# A minibinder against a bacterial cupin domain

The starting design is a helical minibinder of 68 residues, set against a bacterial cupin domain-containing protein.

Target sequence: MKFRTQIYEVISWEQEIQNGINITKKIENAYAKEVCITMSKDSFMKDHKAPFDITIQVLKGSIDFGVLNQQILLKSLDSISLKANEIHNLLALEDSIVRLTLYKQDSLERVESVLKS

Starting binder sequence: MSVRERFRRLSDNDRSLARYLARFFLRNGMGSAKTEHAAAILEAARSFLRRNFGVGVLSREEAEELLR

The predicted pose of the binder on its target:
């Protein structure tokens, strides 16, 4: 019989918010990708959509979240869930850290492509 | 330089933000904010508009032009 050592990695969502928007994959497992998006005050992610359902949570700061011709204020700890193909945008009203949860078959590259001018 | 010319020189992302802000101004009245949320958007908007258009708010005519 073999004994195995289990090592658990603690993932910190505390992250320096540099000017602009930065995207970092924090966790990937069998069902989801957990992505950190930092947004400096006044930065803007333009209209885009995801091919799968997503959840967005503000971990720090505040976001003006646009969807379906609505503007919804998301404050620290607030979450919103969107169905696939719902067009949305984000304006950072202060320096913000955003947790984005993606289905496992969605891609970080798709999210990064939103930032291209 | 006109509003339209300044708009043309923006990146795709900044053009999207300019159009978003134009819609905000038309919907909520120019330079007015009735909620904390709207006031925060106006603060972000003033910084963006000053940098890119040389103004603190858009006139109705200017906002409509960006959305044409």
């Amino acid at each position: 019989m073999k004994f195995r050592t289990q090592i658990y990695e603690v993932i910190s969502w505390e992250q320096e918010i540099q000017n602009g928007i930065n995207i970092t994959k924090k966790i990937e497992n069998a069902y989801a990708k957990e992505v950190c998006i930092t947004m400096s005050k006044d930065s803007f992610m333009k209209d885009h959509k995801a091919p799968f359902d997503i959840t967005i949570q503000v971990l720090k700061g505040s976001i003006d979240f646009g969807v379906l011709n609505q503007q919804i204020l998301l404050k620290s700890l607030d979450s919103i869930s969107l169905k696939a193909n719902e067009i949305h945008n984000l304006l950072a009203l202060e320096d913000s850290i955003v947790r984005l949860t993606l289905y496992k078959q969605d891609s970080l590259e798709r999210v990064e492509s939103v930032l291209k001018s | 330089m006109s509003v339209r010319e300044r708009f043309r020189r923006l990146s795709d992302n900044d053009r999207s933000l300019a159009r978003y802000l134009a819609r905000f101004f038309l919907r909520n009245g120019m330079g007015s904010a009735k909620t904390e949320h709207a006031a925060a958007i106006l603060e972000a908007a003033r910084s963006f508009l000053r940098r890119n258009f040389g103004v603190g708010v858009l006139s109705r005519e200017e906002a409509e032009e960006l959305l044409r």

The binder lays its second and third helices across the target's strands and loops. Helix 2 covers target F44 and K46, helix 3 reaches target L73, L91 and L93, and both meet target D64 and Q71. All complexes here are modeled, so every binding outcome is a prediction. Each candidate makes replacements in the current lead, initially the starting design.

## Helix 3 and the target's strands

Problem: Binder H37 hydrogen-bonds to target D64 and rests against Q71, I72 and L73, while binder I41 also touches D64. What do H37V and I41Y do together?

Solution: The candidate underperforms badly in silico, with no reliable docking arrangement. Losing the hydrogen bond or crowding position 41 could be responsible.

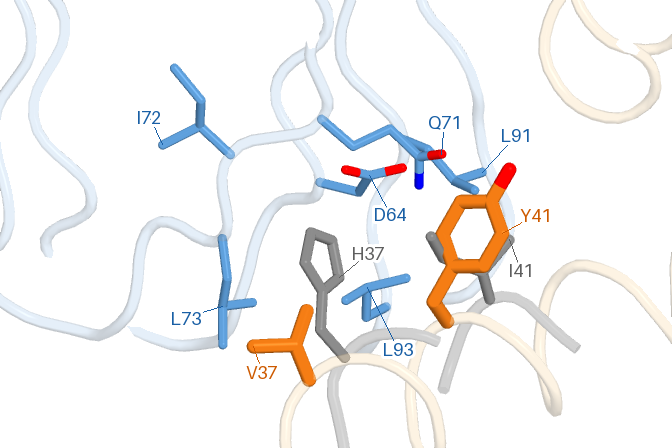
H37V and I41Y near target D64 and Q71, with old side chains gray, new ones orange and target residues blue. Throughout, dashed lines are the polar contacts of just the one model drawn; the discussion ignores those that don't recur across predictions.

Problem: Can H37M alone substitute for that histidine against target D64?

Solution: It is predicted to be strongly deleterious, and the binder's placement becomes uncertain. Methionine offers bulk but cannot donate the hydrogen bond, which probably matters.

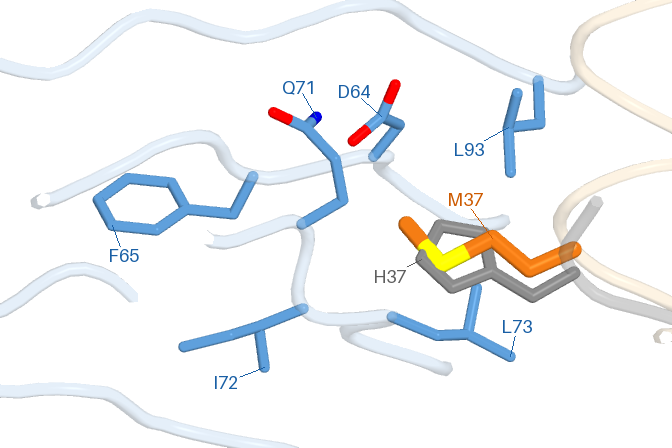
H37M beside target D64, Q71 and L73.

Problem: Binder A40 leans on target L93. What follows from A40S?

Solution: The replacement is predicted to be neutral and is not kept. Serine still meets L93, apparently small enough to fit.

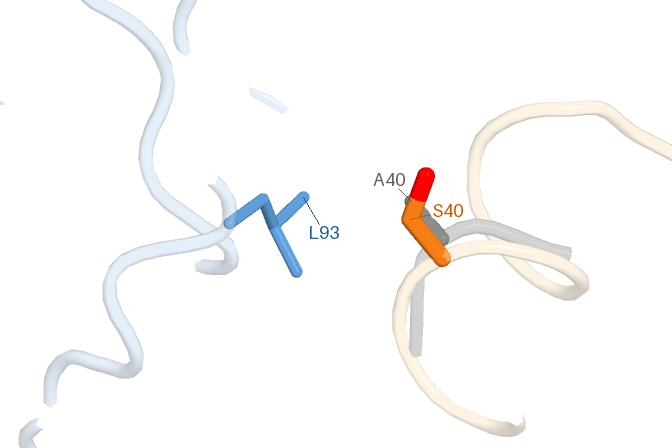
A40S beside target L93.

Problem: How does H37S with I41Y fare, again changing two neighbors of target D64?

Solution: It underperforms by a wide margin in silico and yields no dependable complex. Serine may be too short to replace histidine, though tyrosine could share the blame.

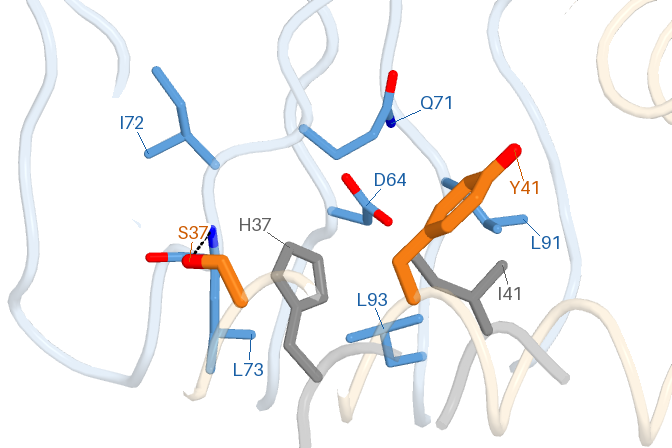
H37S and I41Y near target D64, Q71 and L91.

## The surfaces around target F44 and D64

Problem: Binder N13 hydrogen-bonds to the backbone of target F44 and K46, and binder H37 to target D64. What about N13V with H37V?

Solution: The pair is predicted to be highly deleterious, leaving the docking unresolved. Valine side chains cannot form these bonds, a plausible cost at either site.

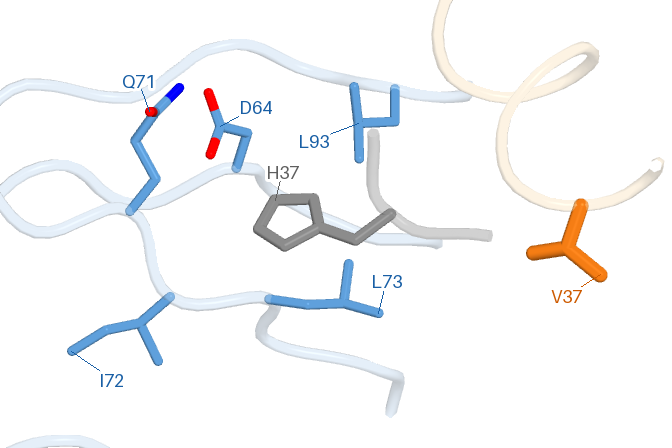
H37V overlaid on the earlier pose, near target D64 and Q71.

Problem: Binder L17 lies against target F44, and binder A40 against target L93. How do L17S and A40T perform?

Solution: In silico they underperform severely, without a trustworthy placement. Serine may sacrifice hydrophobic cover on F44, or branched threonine may fit poorly.

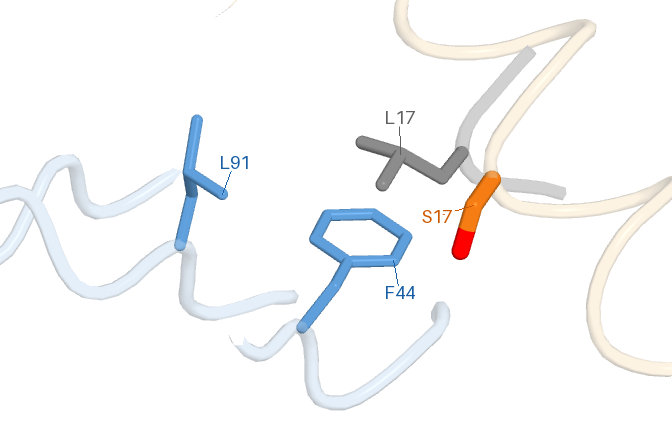
L17S overlaid on the earlier pose, near target F44 and L91.

Problem: Binder N13 bonds to the target backbone, while binder S47 grazes target D42. What happens with N13Y and S47Y?

Solution: A large deleterious effect is predicted, and no convincing arrangement emerges. Either ring might be too bulky, and asparagine's amide is gone.

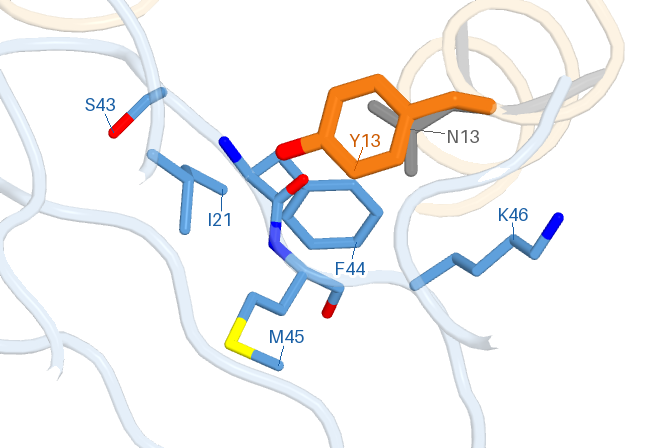
N13Y overlaid on the earlier pose, near target F44, M45 and K46.

Problem: What does H37R do, placing a positive charge where histidine bonds to target D64?

Solution: It greatly underperforms in silico, with the binder's position uncertain. Charge complementarity apparently cannot replace the ring's shape.

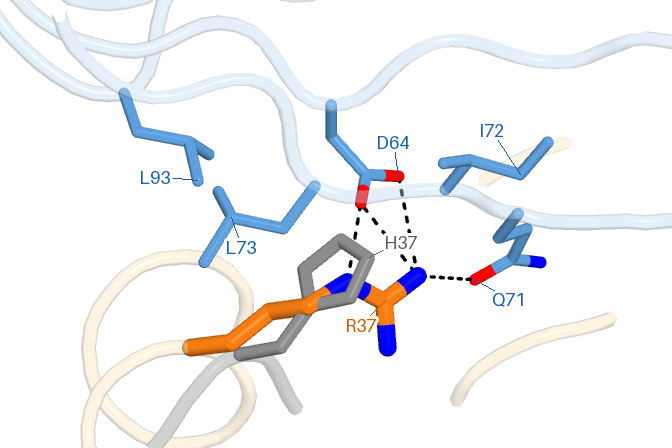
H37R near target D64, Q71 and L73.

## Helix 3 from target D42 to D64

Problem: Binder S47 only brushes target D42. What comes of S47R?

Solution: It is predicted to be beneficial and becomes the current lead. Arginine forms a salt bridge with D42. That seems to outweigh its closeness to positively charged target K41 and the loss of binder E43's salt bridge to that lysine.

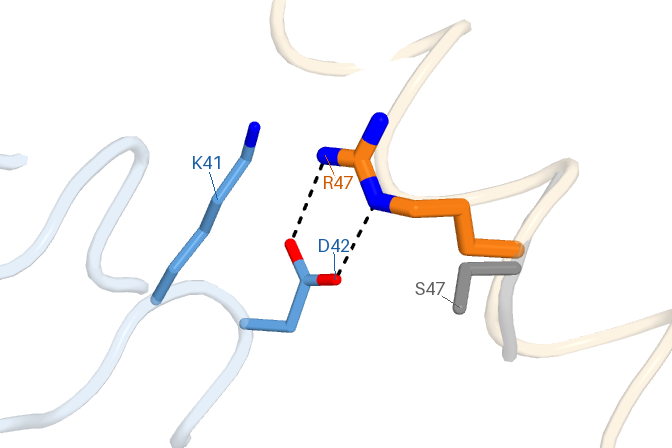
S47R beside target K41 and D42.

Problem: Binder I41 touches target D64, whereas binder F53 has no lasting target contact. How do I41V and F53L fare?

Solution: This candidate outperforms the current lead in silico, and both replacements carry forward. Valine still touches D64, while binder H37 keeps its hydrogen bond there but loses its packing against that residue. The contacts do not explain the gain, and neither replacement is isolated.

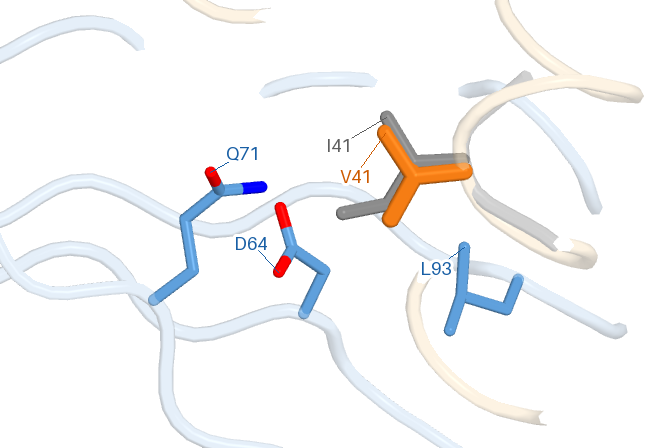
I41V near target D64, Q71 and L93.

Problem: Binder D12 meets target S117, and binder V41 meets target D64. What do D12Q and V41Y bring?

Solution: They are predicted to be very deleterious. Glutamine retains the S117 contact, tyrosine spreads over target D64, Q71 and L91, and binder F24 reaches Q71. However, binder Y20 loses its hydrogen bonds to D64 and Q71 and its packing on Q71, suggesting that the new ring intrudes. D12Q may also contribute.

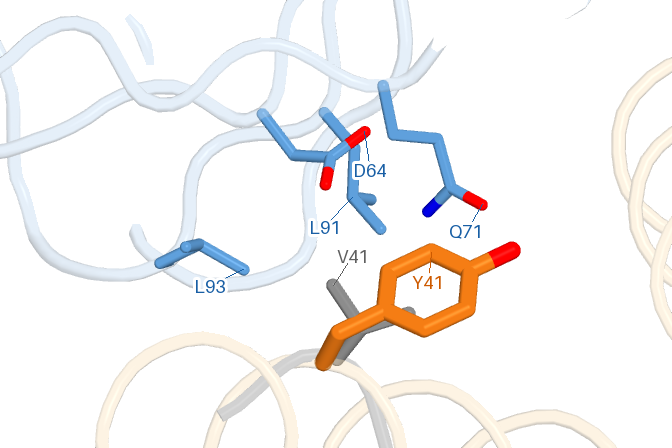
V41Y among target D64, Q71, L91 and L93.

## Along helix 2

Problem: In the current lead, N13 hydrogen-bonds to the backbone of target F44. What is the effect of N13E?

Solution: The candidate underperforms in silico. Glutamate holds no stable contact, perhaps because it lacks asparagine's hydrogen-bond donor. New contacts from binder F24 and N28 to target Q71, and binder H37 to target D64, evidently fail to compensate.

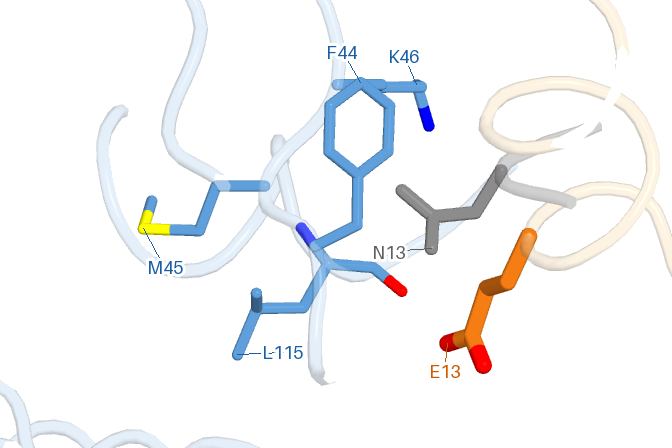
N13E near target F44, M45 and K46.

Problem: Binder S16 lightly touches target F44 and K46. How does S16T, adding a methyl group, perform?

Solution: It underperforms sharply in silico, although threonine sits more closely against both residues. The contacts offer no clear explanation; branching near the backbone may strain the helix or its fit.

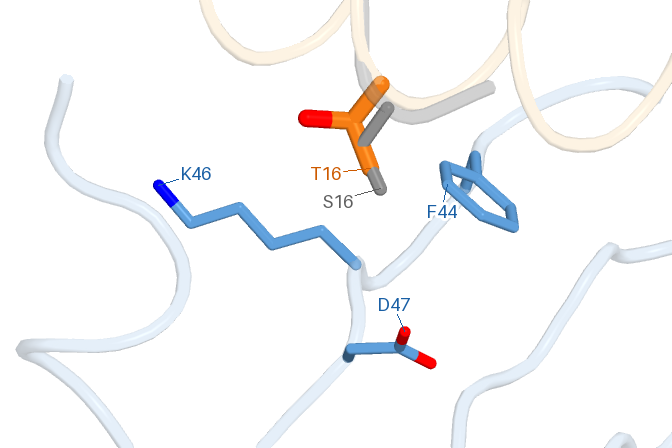
S16T beside target F44, K46 and D47.

Problem: Binder L17 and Y20 both cover target F44. Y20 also lies against target Q71 and N89 and hydrogen-bonds to D64 and Q71. What about L17R with Y20L?

Solution: The combination is predicted to be severely deleterious. Both residues still touch F44, and arginine bonds to the backbone of target D42, but leucine keeps none of tyrosine's other contacts. That loss, or a charge beside the aromatic ring, could explain the result.

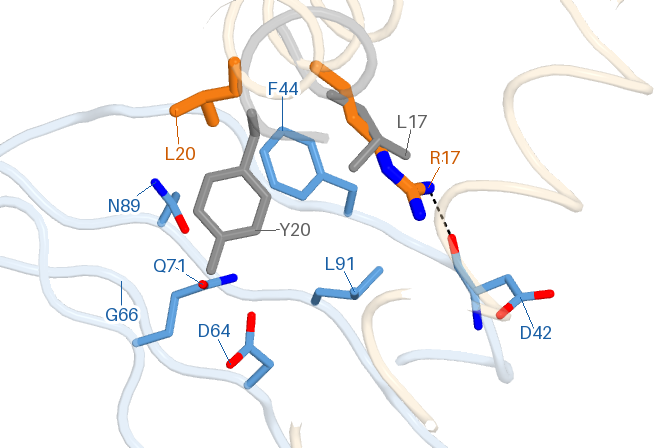
L17R and Y20L near target D42, F44, D64 and Q71.

Problem: Neither binder F25 in helix 2 nor binder E65 in helix 4 consistently touches the target. What do F25L and E65D do?

Solution: Together they outperform the current lead in silico, and both are kept. Neither new residue engages the target, so contacts cannot account for this. A shift in the binder's own packing is one possibility.

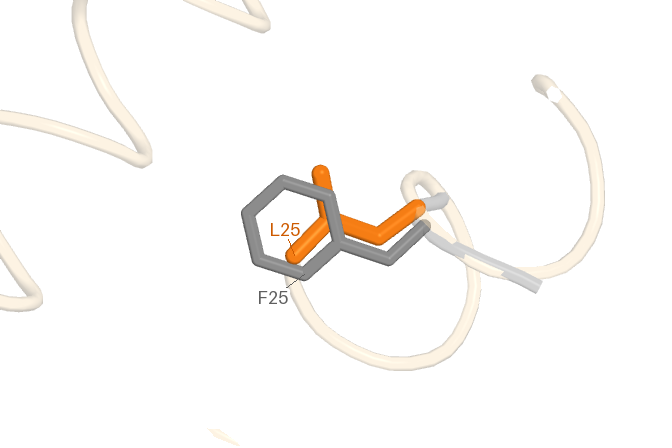
F25L, with no target residue near enough to draw.

Problem: Binder Y20 spans target F44, D64, Q71 and N89. How does Y20R compare?

Solution: It is predicted to be neutral, so tyrosine stays. Arginine preserves the packing, forms a salt bridge with D64, and hydrogen-bonds to its backbone and to N89. Elsewhere, binder N13 bonds to target K46's backbone and binder L17 reaches target L91, while binder A40 leaves target L93. A long side chain with a polar tip can apparently fill this role.

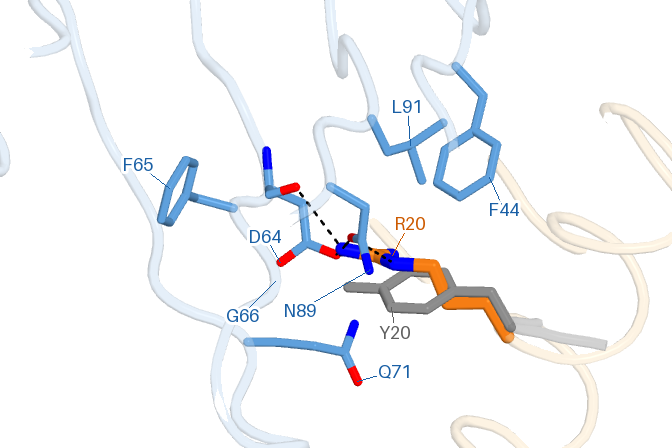
Y20R among target F44, D64, Q71 and N89.

## The contact face of helix 3

Problem: Binder H37 still bonds to target D64 and lies against Q71, I72 and L73. What does H37R do in the current lead?

Solution: It underperforms heavily in silico. Arginine makes a salt bridge with D64 and a hydrogen bond to Q71 but loses I72. Binder E36 also pairs with target K75, and binder N13 with target K46's backbone. Histidine's compact fit seems to count for more than these added polar contacts.

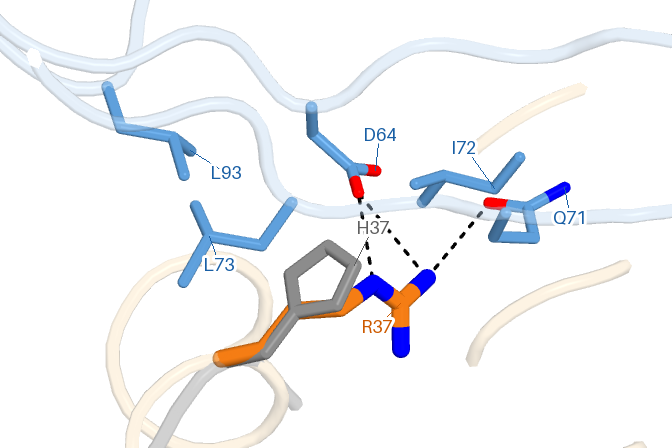
H37R beside target D64, Q71, I72 and L73.

Problem: Binder A44 skims target D42 and L91. What results from A44E?

Solution: The predicted effect is strongly deleterious. Glutamate presses against both, probably paying for a negative charge beside acidic D42 and hydrophobic L91.

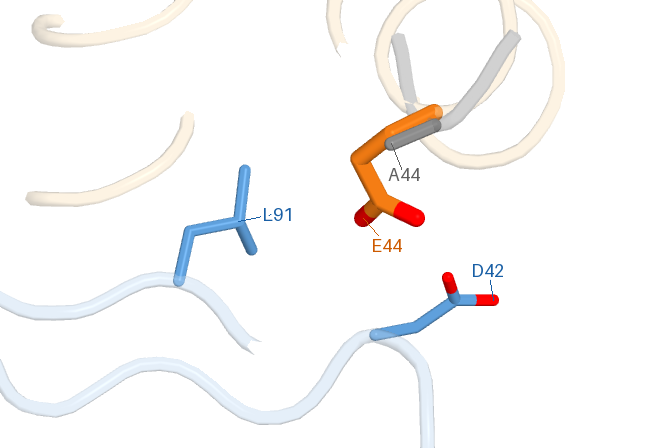
A44E beside target D42 and L91.

## The whole interface

The best design carries F25L, I41V, S47R, F53L and E65D. It far outperforms the start in silico, with a confidently modeled interface.

Final binder sequence: MSVRERFRRLSDNDRSLARYLARFLLRNGMGSAKTEHAAAVLEAARRFLRRNLGVGVLSREEAEDLLR

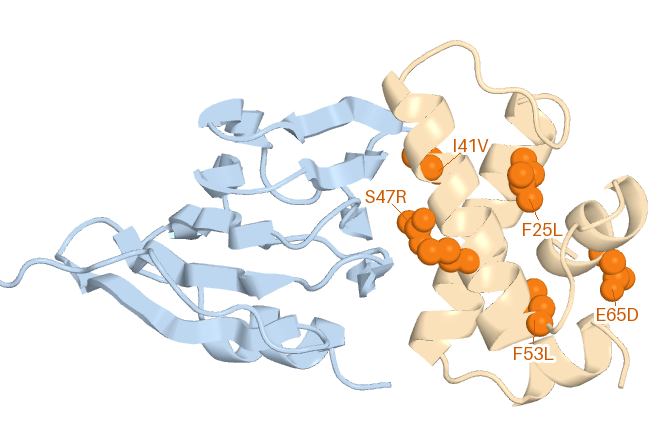
The final complex, with the target pale blue, the binder pale orange and side chains changed from the start as orange spheres.

On binder helix 2, the predictions favor asparagine at 13 for bonding to the target backbone, serine at 16, and tyrosine or arginine at 20 to span target F44 and D64. Hydrophobic leucine appears suited to position 17, although it is only changed alongside other replacements.

On binder helix 3, they favor histidine at 37 against target D64, a small residue at 40, alanine at 44, and arginine at 47 facing target D42. Compact valine at 41 and the replacements away from the interface have support only as parts of pairs.

The predictions argue against replacing binder H37, even with a residue that forms a salt bridge, and against glutamate at 13 or 44, threonine at 16 and, less certainly, a bulky ring at 41.